# Side-chain swaps in a nanobody designed against ClpL

The target was the ATP-dependent protease ATP-binding subunit ClpL from Lactobacillaceae, possibly a single domain of it: MEFSHLTKQDLSQIVDLLLADVQKTLAKKSIKLEVTKAAKDWLMEQGYDEAMGARPLRRVIEQQIRDKVTDFYLDHLDVKNLKADLVDGEIVISAA

The starting nanobody, numbered sequentially rather than by an antibody scheme, was: EVQLVESGGGLVQAGGSLRLSCVASGITSKLLLTAWYRQPPGNERDWVATIAVATTDYADSVKGRFTVSRDNAKNTLYLQMNSLEPEDTATYYCWDELDDIWGQGTLVTVSS

Co-folded model of the target and the binder:
């Protein structure tokens, strides 16, 4: 198991780029997703582990953002402006 | 189906240079967090260099001699190795940390 040589600044930039890919895919469905700073900070924390490095990051974003947005959208088909925020220790999707 | 393929290894005399390439194919993170490692004959795999979005970092033993870079248009990671020494002899691997994928390696032999 190799150790990561990743700075917090690089992790932040990687999260931005991965979230931008998700936002770009959603924009093709006419959905705008805002991700708050609190949500992003939480994703960075969950997606980085000293033993695993950044290996969890992609799956954390998939489960906490992509899957939750999909679930919200299927229940709220008329809402096109969404927000991902940290609420009581969880990522919650709501109307922006 | 994500694959990393290293190339550019070979035999070189001490003091020489080589450029290694690592080409990613399939669905990938665009090599956002990648590294070079090397495994000298009969030894464990050692970290060489890491390239992330904005920064690079190097093992002390290669600083000033090796340079890692990335060409996003080609999904390719490079390792430029200058002032090679026999101690640099190893199989060199690239690693995509986000997907936890290793290449199969390319052998570099530095003769004295």

All structures and binding effects described here came from calculation, and none from experiment.

1. The first mutant was p.Leu32Tyr + p.Asp57His. In the nanobody's CDR1, Leu32 had rested on target Ile14 and Leu17, while Asp57 in CDR2 had only grazed target His5. Predicted affinity increased, and this mutant became the parent for further swaps. Tyr32 lay against target Leu17 and Leu18 and hydrogen-bonded to Asp21, and His57 hydrogen-bonded to target Asp10. Both added a donor beside an acidic side chain, so either could have been responsible.

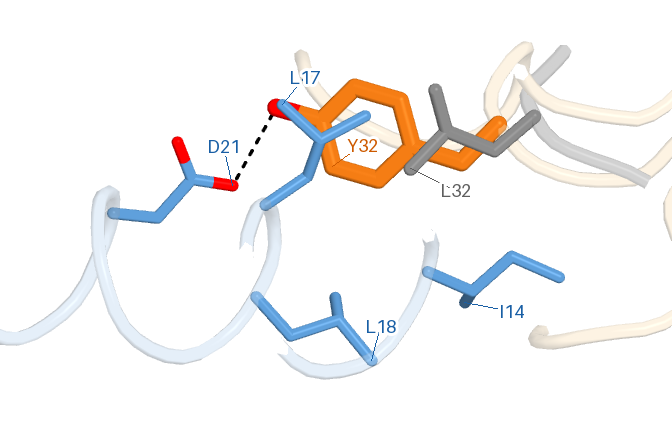
The p.Leu32Tyr swap beside target Ile14, Leu17, Leu18 and Asp21, with the old side chain gray, the new one orange and target residues blue. Dashes in these pictures mark polar contacts in a single prediction; only those that persist from model to model count as bonds in the text.

2. Next came p.Ser29Leu + p.His57Leu + p.Asp100Thr. Ser29 in CDR1 had brushed target Arg58, His57 had bonded to target Asp10, and Asp100 in CDR3 had formed a salt bridge with target Arg55. Computed binding went down sharply, and the parent was kept. The mutant could not be placed reliably on the target. Giving up the hydrogen bond and salt bridge may have mattered, but the swaps could not be separated.

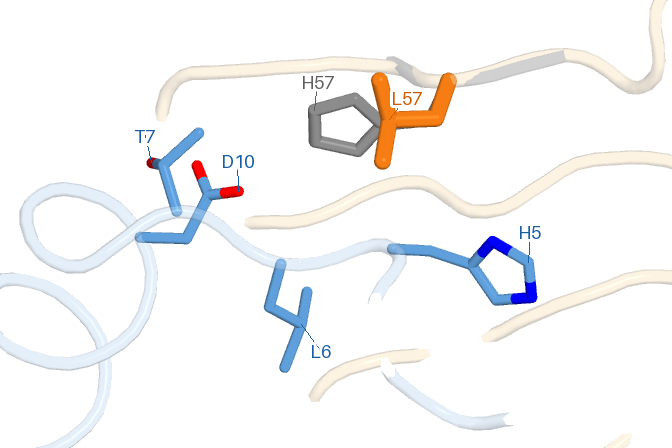
The p.His57Leu swap, laid onto the parent's pose, near target His5, Leu6, Thr7 and Asp10.

3. In p.Ser29Met + p.Leu33Tyr, both swaps fell in CDR1. Ser29 had been at the fringe of target Arg58, whereas Leu33 had nestled against target Leu6 and Ile14. This mutant was a much poorer predicted binder and was dropped. Again no dependable arrangement of the complex emerged. Tyrosine may have been too bulky for the hydrophobic site occupied by Leu33, although an effect of Met29 could not be excluded.

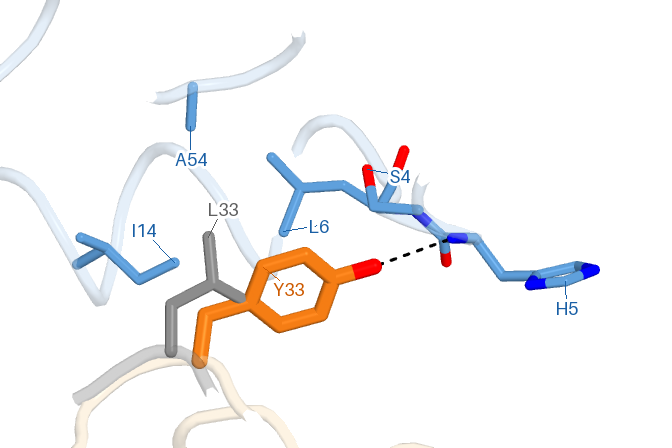
The p.Leu33Tyr swap among target Ser4, His5, Leu6, Ile14 and Ala54.

4. The mutant p.Ser29Tyr + p.Glu97Arg altered the same fringe position along with CDR3, where Glu97 had leaned on target Ala54 and hydrogen-bonded to its backbone. It came out far behind the parent in the prediction. Tyr29 found no lasting partner, and Arg97 instead reached target Leu6 and the backbone of Gly47. Nanobody Trp95 lost its packing against target Arg55, and Leu98 against target Ala54. Replacing a hydrogen-bond acceptor with a long, positive donor probably unsettled the loop.

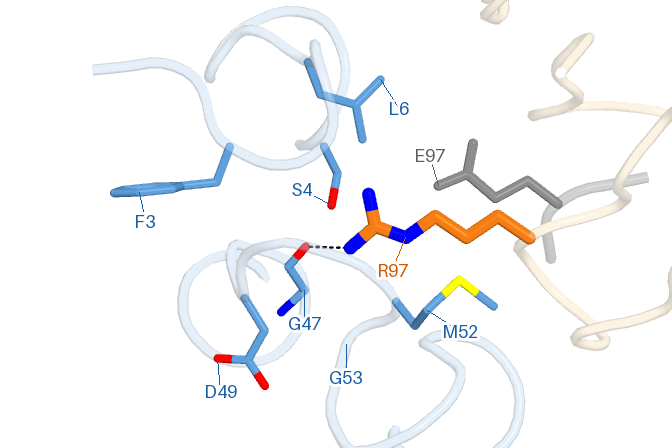
The p.Glu97Arg swap with target Phe3, Ser4, Leu6, Gly47 and Gly53.

5. The swaps p.Ser29Gly + p.Tyr32His + p.Ala54Leu were made together. Ser29 and the CDR2 residue Ala54 had scarcely met target Arg58 and Gln13, respectively, while Tyr32 had spanned target Leu17, Leu18 and Asp21. Predicted affinity decreased greatly, leaving the parent in place. Gly29 made no stable contact, His32 retained only target Leu17, and Leu54 settled against target Gln13. The reduced contact at position 32 was one possible cause. However, every mutant that replaced Ser29 had fared badly, always with other swaps present.

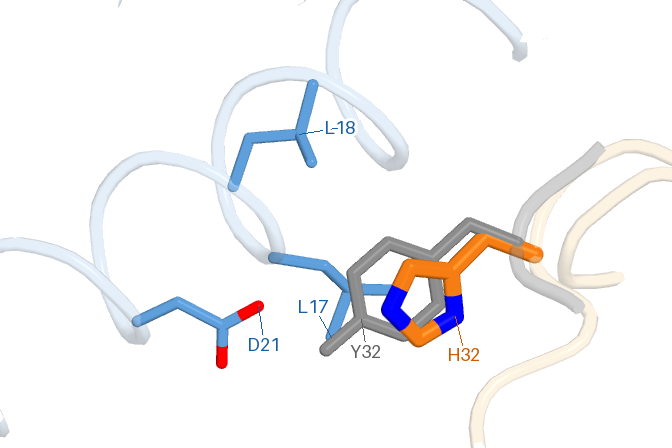
The p.Tyr32His swap facing target Leu17, Leu18 and Asp21.

6. The combination p.Tyr32Val + p.Leu33Ala + p.Val53Pro changed the residues covering the target's hydrophobic helix face. Tyr32 had contacted target Leu17, Leu18 and Asp21, Leu33 target Leu6 and Ile14, and Val53 in CDR2 target Gln13, Ile14 and Leu17. Computed binding was essentially unchanged, so the parent stayed. Val32 met target Ile14, Ala33 kept Leu6, and Pro53 preserved the valine's contacts. The backbone of nanobody Ala54 also gained a hydrogen bond to target Gln13. Compact nonpolar residues apparently offered an alternative fit, in which the tyrosine was dispensable.

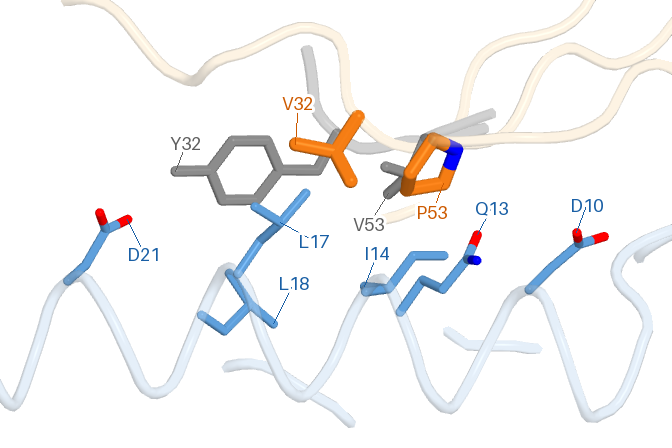
The p.Val53Pro and p.Tyr32Val swaps along target Gln13, Ile14, Leu17, Leu18 and Asp21.

7. The single swap p.His57Ile replaced the CDR2 histidine that had hydrogen-bonded to target Asp10. It was computed to be strongly unfavorable and was not retained. As with the mutant carrying leucine here, no trustworthy binding orientation was found, but this time the effect belonged to position 57 alone. A branched hydrocarbon cannot form hydrogen bonds, and this site beside target His5 and Asp10 seemed to need a polar side chain.

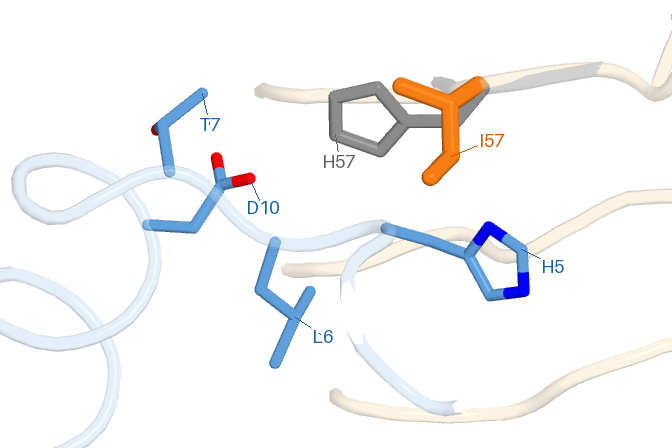
The p.His57Ile swap, superimposed on the parent's pose, near target His5, Leu6, Thr7 and Asp10.

8. In p.Tyr32Ser + p.Ala54Thr, the outgoing residues were the tyrosine lying across target Leu17, Leu18 and Asp21 and the alanine skimming target Gln13. The mutant was a poorer predicted binder than the parent and was set aside. Ser32 hardly reached target Ile14 and Leu17, although Thr54 both packed against and hydrogen-bonded to target Gln13. A small polar side chain probably left the hydrophobic face uncovered, a loss that the threonine did not appear to offset.

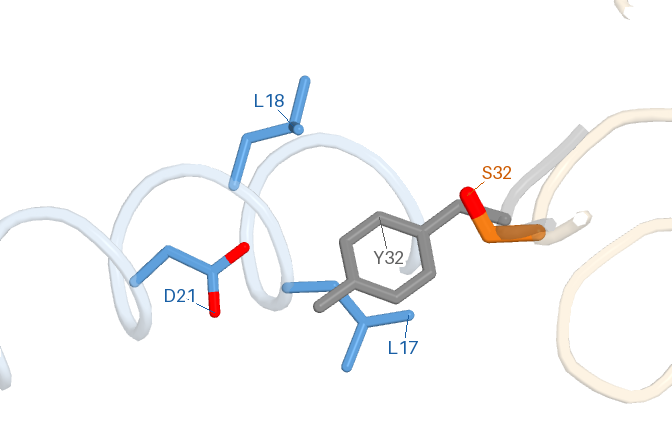
The p.Tyr32Ser swap opposite target Leu17, Leu18 and Asp21.

9. The pair p.His57Asn + p.Glu97Pro replaced two hydrogen-bonding residues, the partners of target Asp10 and of the target Ala54 backbone. Computed binding went down, and neither swap was carried forward. Asn57 turned to target His5 and bonded to its backbone, while Pro97 rested on target Phe3. Nanobody Val53 and Leu98 both lost touch with target Ile14. Asparagine seemed better tolerated at position 57 than isoleucine, but the new contacts apparently did not replace the old ones.

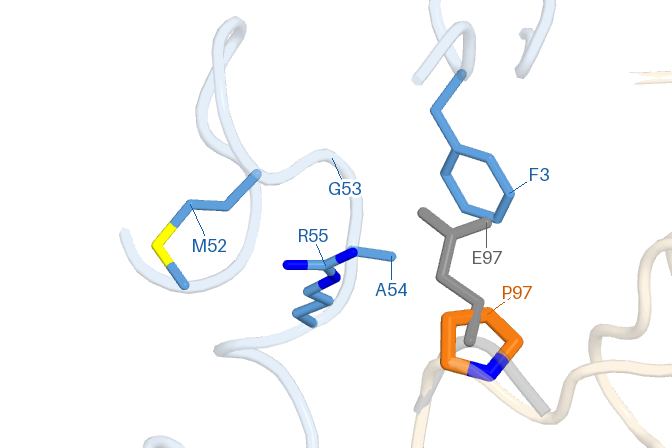
The p.Glu97Pro swap near target Phe3, Met52, Gly53, Ala54 and Arg55.

10. The mutant p.Lys30Arg + p.Ala52Leu changed a CDR1 lysine with no regular partner and a CDR2 alanine that had sat against target Asp10. It came out behind in the prediction, so the parent stood. Arg30 approached the equally positive target Lys24. Leu52 still touched target Asp10, but nanobody Val53 lost target Gln13 and Ile14, and Thr55 lost its bond to Asp10. Charge repulsion and crowding of CDR2 were both plausible explanations.

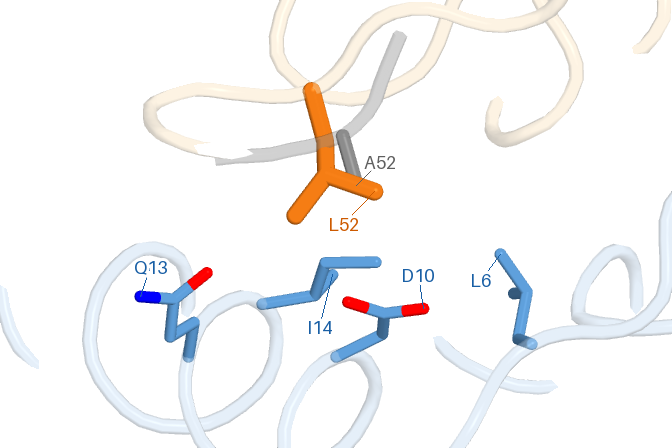
The p.Ala52Leu swap beside target Leu6, Asp10, Gln13 and Ile14.

11. Two amides were introduced by p.Thr55Asn + p.Leu98Gln. Thr55 in CDR2 had hydrogen-bonded to target Asp10, and Leu98 in CDR3 had filled a hollow lined by target Ile14, Leu18, Ala54 and Leu57. Predicted affinity decreased steeply, and the mutant was discarded. Asn55 preserved the bond to Asp10, whereas Gln98 only skirted target Leu57 and Arg58. The likelier cause was therefore position 98, where a polar amide was ill suited to hydrocarbon surroundings.

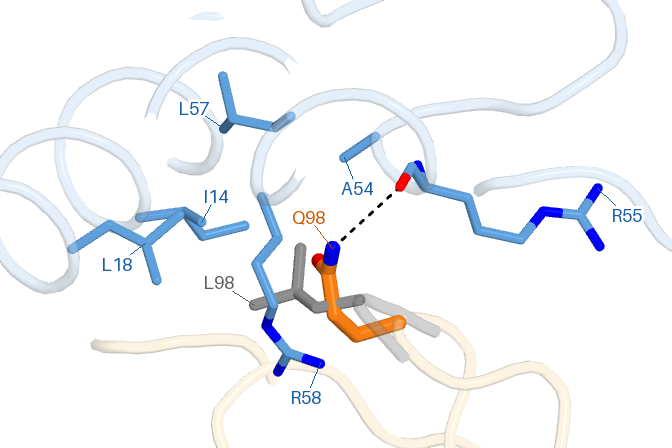
The p.Leu98Gln swap among target Ile14, Leu18, Ala54, Leu57 and Arg58.

12. In p.Thr28Gly + p.Glu97Lys, a CDR1 threonine without a persistent contact was replaced together with the glutamate bonded to the backbone of target Ala54. The combination was computed to be highly unfavorable and went no further. The nanobody shifted on the target, with Gly28 just reaching target Arg58 and Lys97 just reaching target Pro56. Nanobody Trp95 lost target Phe3 and Arg55. As with arginine, a positive charge at position 97 seemed a poor match for a site next to target Arg55.

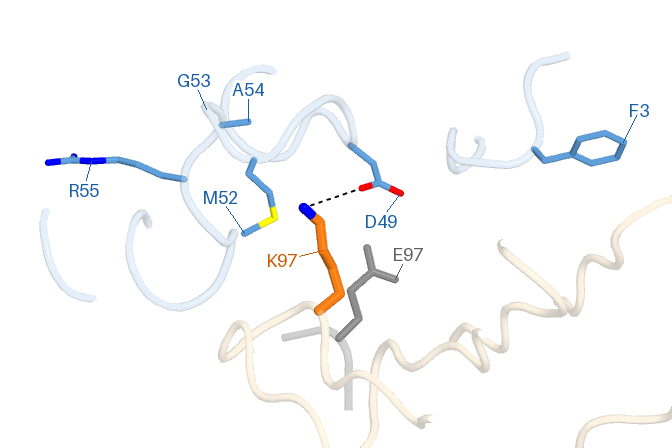
The p.Glu97Lys swap near target Phe3, Asp49, Gly53, Ala54 and Arg55.

13. The swap p.Ala54Asp was tested alone, at the CDR2 position where alanine had made only glancing contact with target Gln13. Computed binding went up, and this mutant became the new parent. Asp54 touched Gln13 just as lightly, so its contacts did not explain the gain.

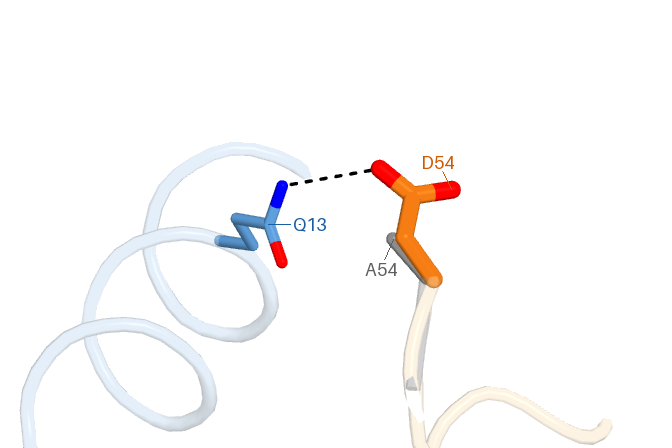
The p.Ala54Asp swap next to target Gln13.

14. On that background came p.Lys30Gln + p.Asp54Pro + p.Thr56Ile. In this parent, Lys30 had formed a salt bridge with target Asp21, Asp54 had brushed target Gln13, and Thr56 in CDR2 had lacked a steady partner. The mutant came out ahead in the prediction and took over as parent. Gln30 only grazed Asp21 and Ile56 made no lasting contact, but Pro54 packed against Gln13. Nanobody Thr55 and the Val53 backbone gained hydrogen bonds to Gln13, while target Ile14 exchanged nanobody Leu33 for Ala52. Proline may have braced CDR2 against the helix, although no swap could be credited individually.

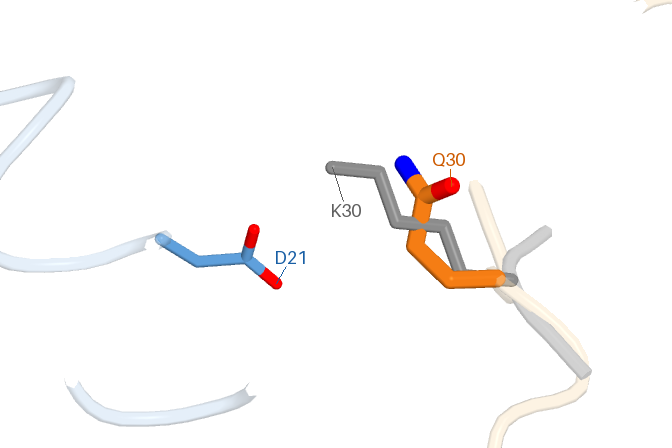
The p.Lys30Gln swap beside target Asp21.

15. The mutant p.Thr28Gly + p.Thr34Val + p.Asp100Trp replaced two CDR1 threonines that had no consistent contacts, along with the aspartate that had packed and paired with target Arg55. It finished level with the parent in the prediction and was not adopted. Gly28 brushed target Arg58, Val34 found no stable partner, and Trp100 lay against target Met52 and Arg55. The tolerance of Gly28 here pointed further to Lys97 as the difficulty in the twelfth mutant.

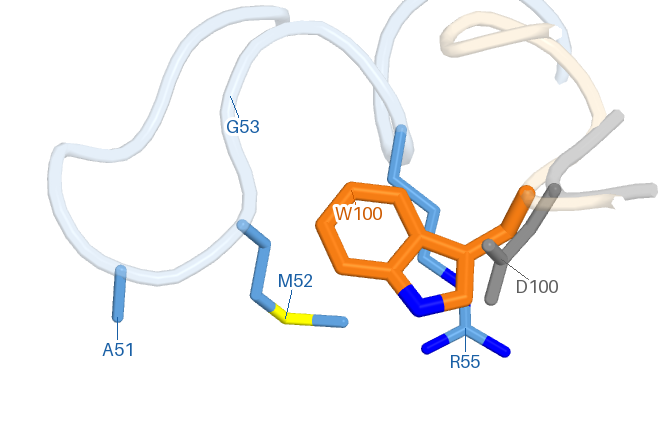
The p.Asp100Trp swap with target Ala51, Met52, Gly53 and Arg55.

16. The swap p.Asp100Trp was also made by itself, again replacing the salt-bridge partner of target Arg55. Predicted affinity stayed about the same, and the parent was retained. Trp100 spread across target Phe3, Met52 and Arg55. Its broad aromatic surface probably compensated for the lost charge pair without improving on it.

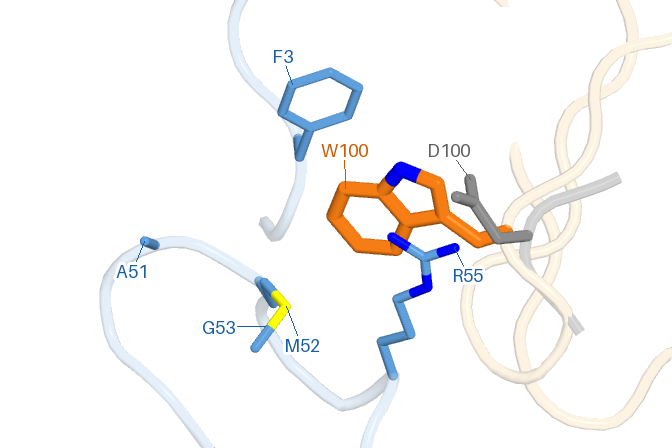
The lone p.Asp100Trp swap among target Phe3, Ala51, Met52, Gly53 and Arg55.

The best design overall was the fourteenth mutant, which differed from the start by p.Lys30Gln + p.Leu32Tyr + p.Ala54Pro + p.Thr56Ile + p.Asp57His. It was a far better predicted binder than the starting nanobody, with a confidently modelled interface.

Its sequence was: EVQLVESGGGLVQAGGSLRLSCVASGITSQLYLTAWYRQPPGNERDWVATIAVPTIHYADSVKGRFTVSRDNAKNTLYLQMNSLEPEDTATYYCWDELDDIWGQGTLVTVSS

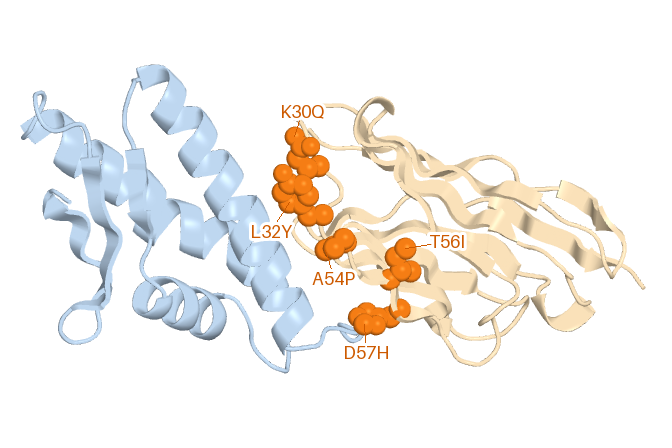
The final complex, with the target pale blue, the nanobody pale orange and side chains that differ from the start as orange spheres.

Taken together, the predictions favored nonpolar cover for the target's Ile14, Leu17, Leu18 and Leu57. Nanobody Leu98 supplied much of it, helped by Val53 and by Tyr32, which also bonded to target Asp21. Compact nonpolar residues at positions 32, 33 and 53 were an equivalent option when introduced together. Along the target helix, the preferred CDR2 had a small residue at 52, Pro54 and Thr55 against target Gln13, and a polar residue at 57, best represented by histidine bonded to target Asp10.

Elsewhere, the favored design kept Glu97 to accept hydrogen bonds from target Ser4 and the Ala54 backbone, and Asp99 to pair with target Arg58. Either aspartate or tryptophan at 100 suited target Arg55, while framework Tyr37, Trp47 and Trp102 held the target's N-terminal loop. The clearest swap to avoid was an aliphatic residue at 57. On the evidence of combined swaps, the predictions also disfavored a positive charge at 97, a polar residue at 98, histidine or serine at 32, added bulk at 33 or 52, and possibly the replacement of Ser29.